# Designing a minibinder for an archaeal PIN family protein

The target was a putative PIN family toxin, or possibly one domain of it, from a toxin-antitoxin system of a Candidatus Woesearchaeota archaeon. The binding site was a largely helical surface where leucine, valine and alanine side chains lay among charged residues. All structures and outcomes here were computed, and no binding was measured in an assay.

Target sequence: MIRVVVDTTTLVSAIGWKDSKPRMILDRCVNGELHLLQSPESFSELKEVLERKKFSFIDSLLREEFLALLDALAVWVIPKTPIELCRDKDDNKFLSLAVDGGADCIISSDNGLLSVGNVNNIAIINPDAFLTKFPHEPNKKL

Starting binder, 64 residues: MRENPQGLRYEVRARDVGGERIFRVHVELLGETYDIVIIRPRSDTRFNNLDAAMEAIREARRLQ

The binder faced the site with its helix, first strand and loops. Each design introduced one binder mutation into the running best, initially this starting sequence, and was compared with it.

## Design 1: arginine 58 to aspartate

Changing arginine 58 to aspartate was expected to reduce affinity. From the binder's helix, Arg58 had formed salt bridges with target Asp59 and Glu65. The variant could not be placed confidently, but a negative charge beside two carboxylates would probably turn attraction into repulsion.

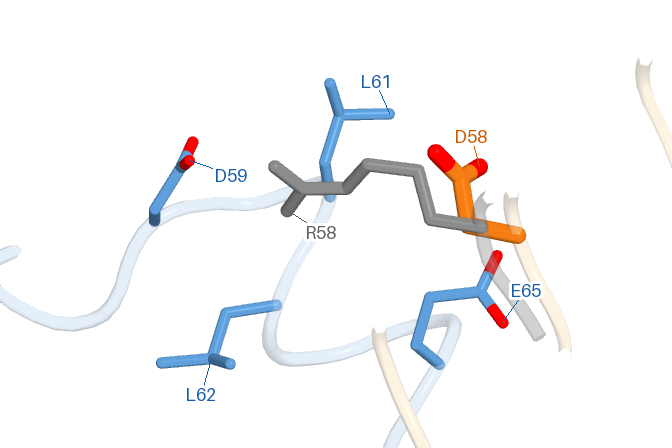
Arginine 58 to aspartate near target Asp59 and Glu65, with the old side chain gray, the new one orange and target residues blue. Throughout, dashed lines are the polar contacts of just the one model drawn; the description keeps to bonds found in a majority of the models.

## Design 2: methionine 54 to glutamate

With methionine 54 changed to glutamate, the binder was predicted to bind far worse. Met54, also in the helix, had rested against target Leu62, Glu65 and Phe66. No reliable complex emerged, plausibly because a carboxylate is costly to bury among nonpolar groups and beside another acid.

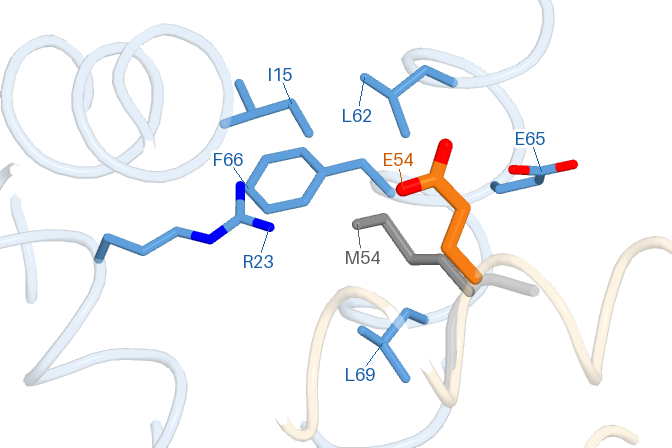
Methionine 54 to glutamate, laid onto the earlier pose, near target Leu62, Glu65 and Phe66.

## Design 3: methionine 54 to asparagine

Mutating methionine 54 to asparagine was computed to be highly unfavorable, again leaving the binding mode uncertain. Asparagine is neutral, so charge alone could not explain both results. The patch around target Leu62 and Phe66 apparently needed a hydrophobic partner.

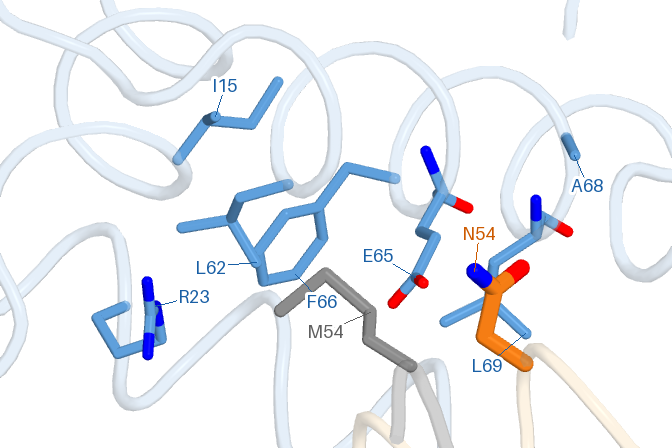
Methionine 54 to asparagine near target Leu62, Glu65 and Phe66.

## Design 4: arginine 61 to valine

Changing arginine 61 to valine was predicted to make the design bind worse. This helix residue had only grazed target Glu64, Glu65 and Ala68, and the variant lacked a dependable pose. Such light contacts explained little, although weaker long-range attraction or valine's poor fit in helices may have contributed.

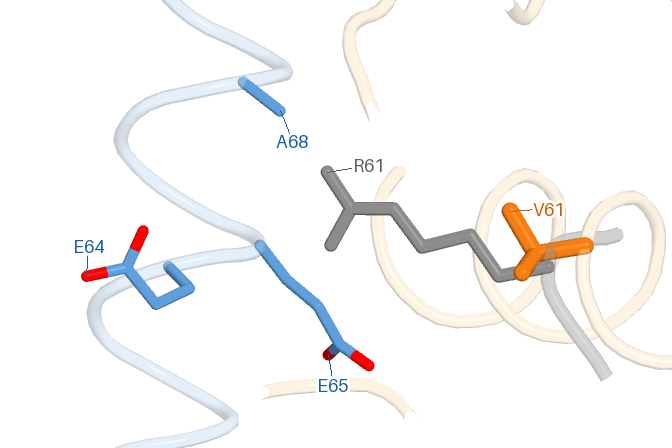
Arginine 61 to valine near target Glu64, Glu65 and Ala68.

## Design 5: leucine 50 to glutamine

The mutation of leucine 50 to glutamine was expected to reduce affinity sharply. Near the start of the binder's helix, Leu50 had nestled against target Arg23, Leu26 and Val30, while its backbone hydrogen-bonded to Asp27. The variant's placement was uncertain, but a polar amide probably suited this greasy recess poorly. The starting sequence remained the running best.

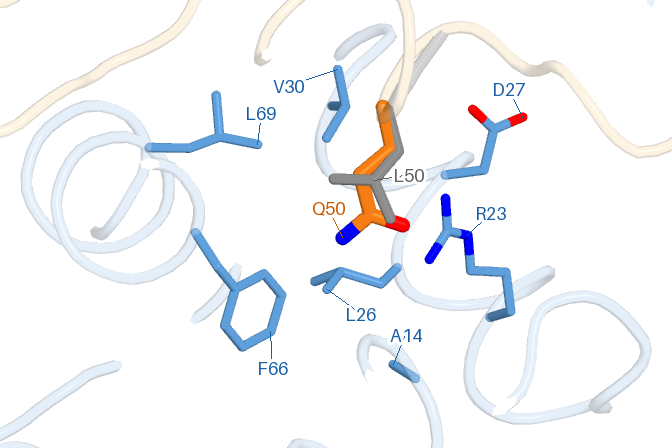
Leucine 50 to glutamine, laid onto the earlier pose, near target Arg23, Leu26, Asp27 and Val30.

## Design 6: proline 5 to serine

Changing proline 5 to serine was expected to enhance affinity, and this design became the running best. Both residues merely brushed target Asp71 from the binder's N-terminal loop. However, binder Asn4 gained packing against target Asp71 and Ala72, and binder Tyr10 gained a hydrogen bond to the backbone of target Val30. Removing proline's rigid ring may have let the loop settle against the surface.

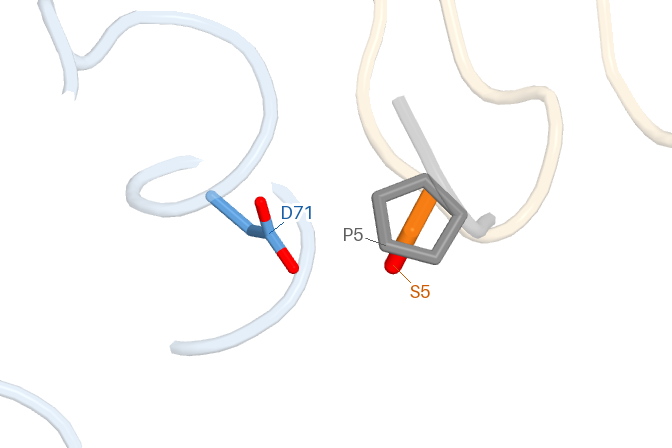
Proline 5 to serine near target Asp71.

## Design 7: leucine 8 to isoleucine

The design changing leucine 8 to isoleucine was predicted to bind worse. On the first strand, Leu8 had covered target Ala68 and Ala72, which isoleucine scarcely reached. Binder Tyr10 also lost its hydrogen bond, while binder Leu50 gained contact with target Leu69. The two isomers are similarly hydrophobic, so shape probably mattered: isoleucine branches closer to the backbone.

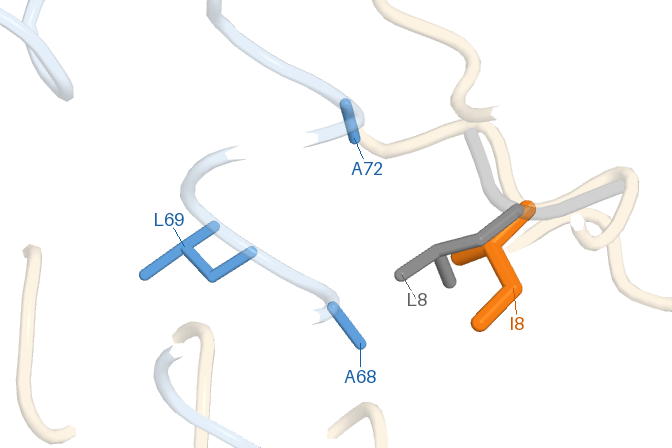
Leucine 8 to isoleucine near target Ala68, Leu69 and Ala72.

## Design 8: asparagine 4 to aspartate

Mutating asparagine 4 to aspartate was computed to be unfavorable. In the N-terminal loop, Asn4 had hydrogen-bonded to the backbone of target Ala68 and lain against Asp71 and Ala72. Aspartate lost these contacts and brought a negative charge close to Asp71, suggesting repulsion.

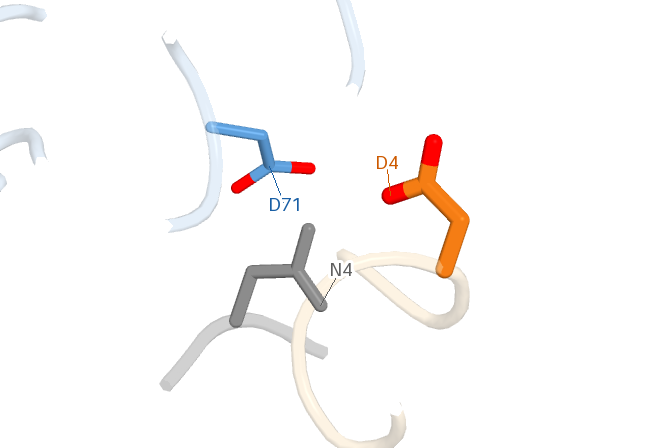
Asparagine 4 to aspartate near target Asp71, with the old binder laid onto the new pose.

## Design 9: tyrosine 10 to phenylalanine

With tyrosine 10 changed to phenylalanine, the binder was predicted to bind better, and it became the running best, retaining Ser5. This strand position kept its packing against target Leu69, Ala72 and Leu73 but lost both its hydrogen bond and its packing with Val30. Binder Leu50 gained contact with target Leu69, while binder Ala53 and Met54 lost contact with target Leu69 and Ile15, respectively. The hydroxyl's hydrogen bond may not have repaid the cost of shedding water in such nonpolar surroundings.

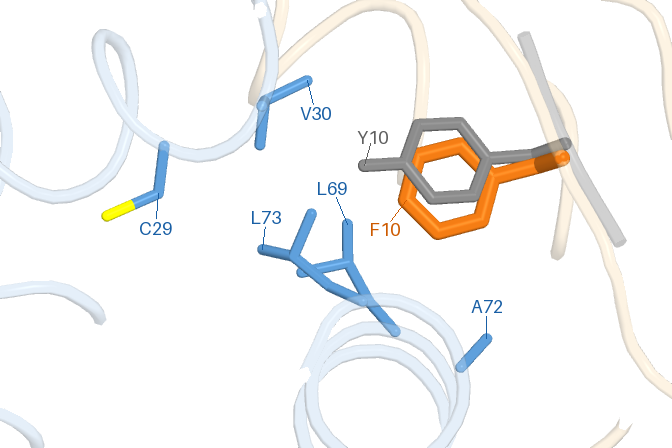
Tyrosine 10 to phenylalanine near target Val30, Leu69, Ala72 and Leu73.

## Design 10: aspartate 51 to glutamate

Lengthening aspartate 51 to glutamate was expected to reduce affinity. Both side chains reached from the binder's helix to form salt bridges with target Lys18 and Arg23, so the contacts did not explain the difference.

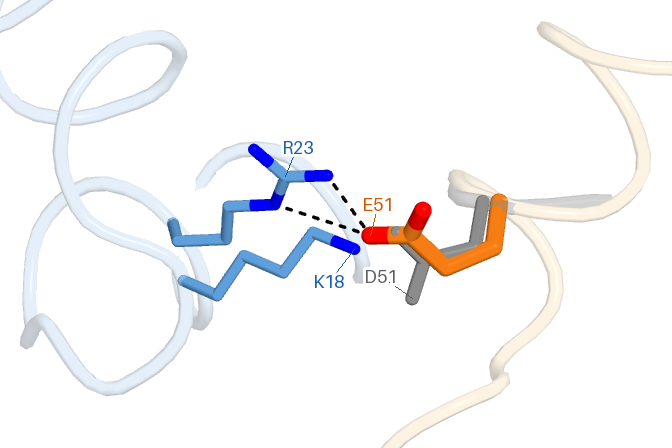
Aspartate 51 to glutamate near target Lys18 and Arg23.

## Design 11: aspartate 51 to alanine

Changing aspartate 51 to alanine left predicted affinity about the same, and Asp51 was kept. Alanine lost both salt bridges and made only glancing contact with target Arg23. The bridges apparently added little, as is common where water competes for charged groups.

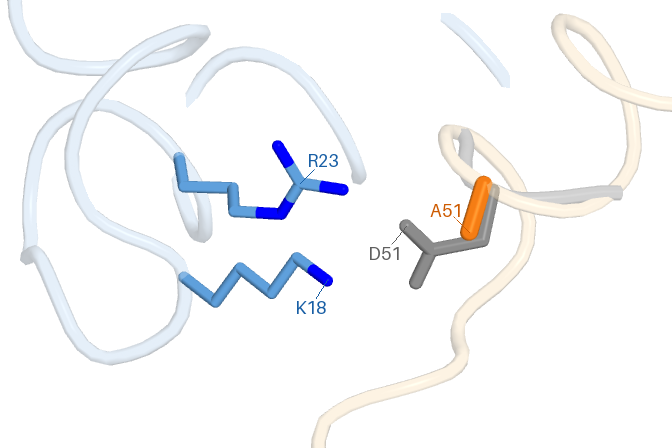
Aspartate 51 to alanine near target Lys18 and Arg23.

## Design 12: arginine 58 to tyrosine

The mutation of arginine 58 to tyrosine was computed to be unfavorable. Tyrosine preserved the packing against target Leu61 and Glu65 but lost the salt bridge to Glu65. Elsewhere, binder Asn49 gained contacts with target Asp27 and Val30, and binder Leu50 lost packing against Asp27. Together with the aspartate variant, this suggested that positive charge mattered at position 58.

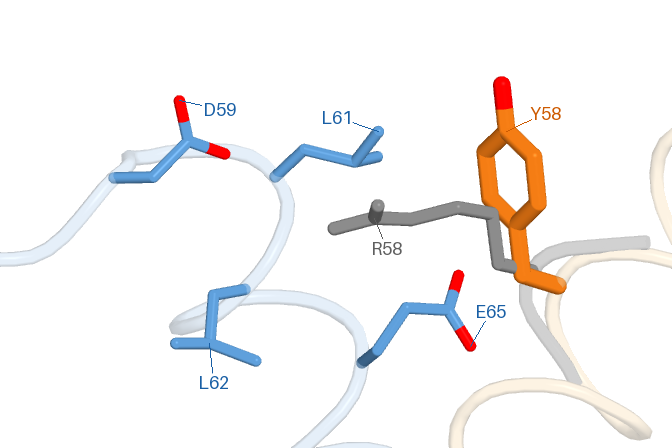
Arginine 58 to tyrosine near target Asp59, Leu61 and Glu65.

## Design 13: asparagine 4 to leucine

Mutating asparagine 4 to leucine was computed to be roughly neutral, so Asn4 stayed. Leucine still lay against target Asp71 but gave up the Ala68 hydrogen bond and the Ala72 contact. These therefore seemed dispensable, supporting charge as the explanation for the earlier aspartate result.

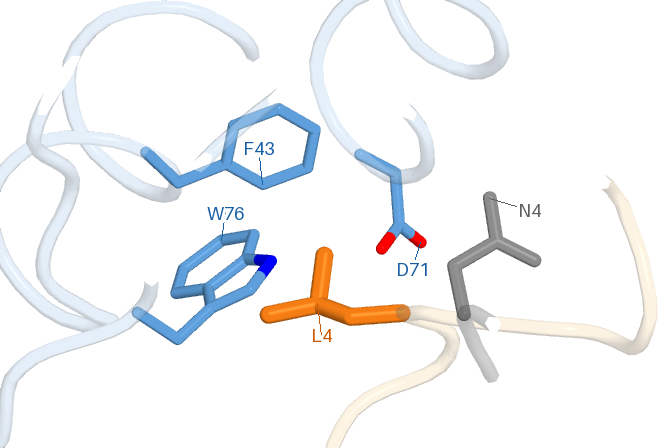
Asparagine 4 to leucine near target Asp71 and Trp76, with the old binder laid onto the new pose.

## Design 14: asparagine 49 to histidine

Changing asparagine 49 to histidine was expected to enhance affinity, and it joined Ser5 and Phe10 in the running best. At the start of the binder's helix, Asn49 had engaged target Asp27 through a backbone hydrogen bond. Histidine kept that bond, added one from its side chain, and packed against target Asp27, Val30 and Asn31, although binder Leu50 lost its packing with Asp27. A flat ring that can donate a hydrogen bond probably suited this partly polar edge.

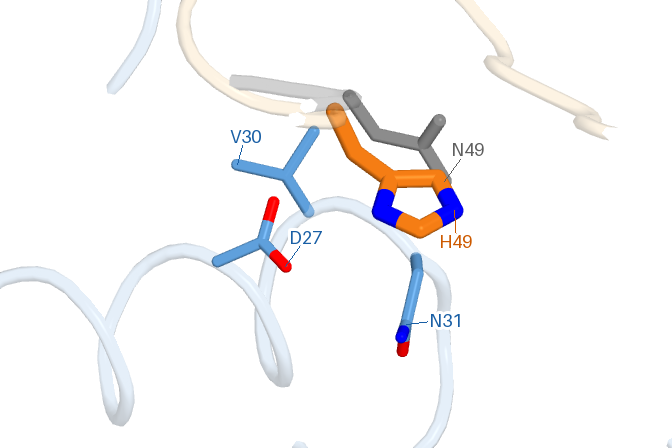
Asparagine 49 to histidine near target Asp27, Val30 and Asn31.

## Design 15: glutamine 6 to serine

With glutamine 6 changed to serine, the binder was predicted to bind about equally well, and Gln6 was retained. This loop position traded a faint contact with target Ala68 for one with Asp71. Binder Arg2 lost contact with target Trp76, and binder His49 lost its side-chain hydrogen bond and packing with target Asp27. That cautioned against crediting His49's benefit to the hydrogen bond alone.

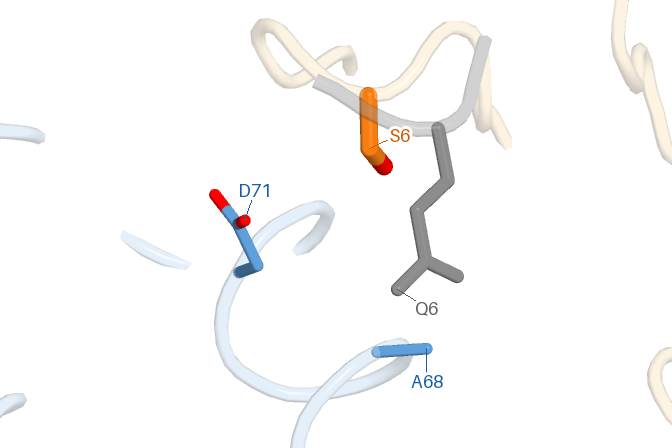
Glutamine 6 to serine near target Ala68 and Asp71.

## Design 16: phenylalanine 10 to arginine

Mutating phenylalanine 10 to arginine was expected to reduce affinity greatly. The ring's packing against target Leu69, Ala72 and Leu73 gave way to marginal contacts with Val30 and Leu73, and the binder shifted. Binder Leu8 left target Ala68 and Ala72, and binder Asn4 lost its packing with Asp71, despite new contacts from binder Val12, Ala53 and Met54. The hydrophobic patch apparently could not accommodate a charged group.

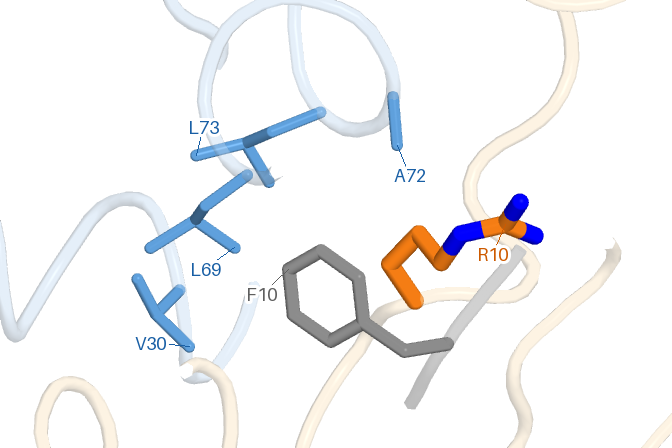
Phenylalanine 10 to arginine near target Val30, Leu69, Ala72 and Leu73.

## What the predictions favored

The best design overall was design 14, which combined proline 5 to serine, tyrosine 10 to phenylalanine and asparagine 49 to histidine. It was predicted to bind far better than the starting binder, with a confidently modelled interface.

Final sequence: MRENSQGLRFEVRARDVGGERIFRVHVELLGETYDIVIIRPRSDTRFNHLDAAMEAIREARRLQ

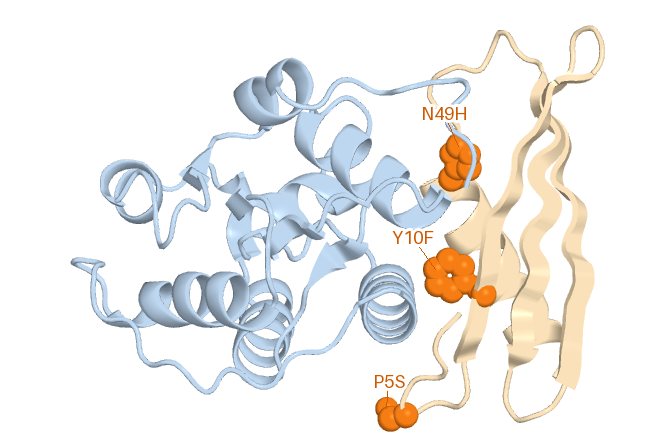
The final complex, with the target pale blue, the binder pale orange and side chains that differ from the start as orange spheres.

The predictions favored a hydrophobic center: binder Phe10 against target Leu69, Ala72 and Leu73, binder Leu50 against target Leu26 and Val30, and binder Met54 against target Leu62 and Phe66. Binder position 8 preferred leucine's shape over the two target alanines. At the rim, the predictions favored histidine at binder position 49 beside target Asp27, arginine at 58 facing target Glu65, arginine over valine at 61, and serine over proline at 5. Binder position 51 accepted aspartate or alanine, and positions 4 and 6 tolerated the neutral replacements tried.

The changes to avoid, according to the predictions, were polar or charged replacements at binder positions 10, 50 and 54, glutamate at 51, loss of the positive charge at 58, and acidic side chains facing target Glu65 or Asp71.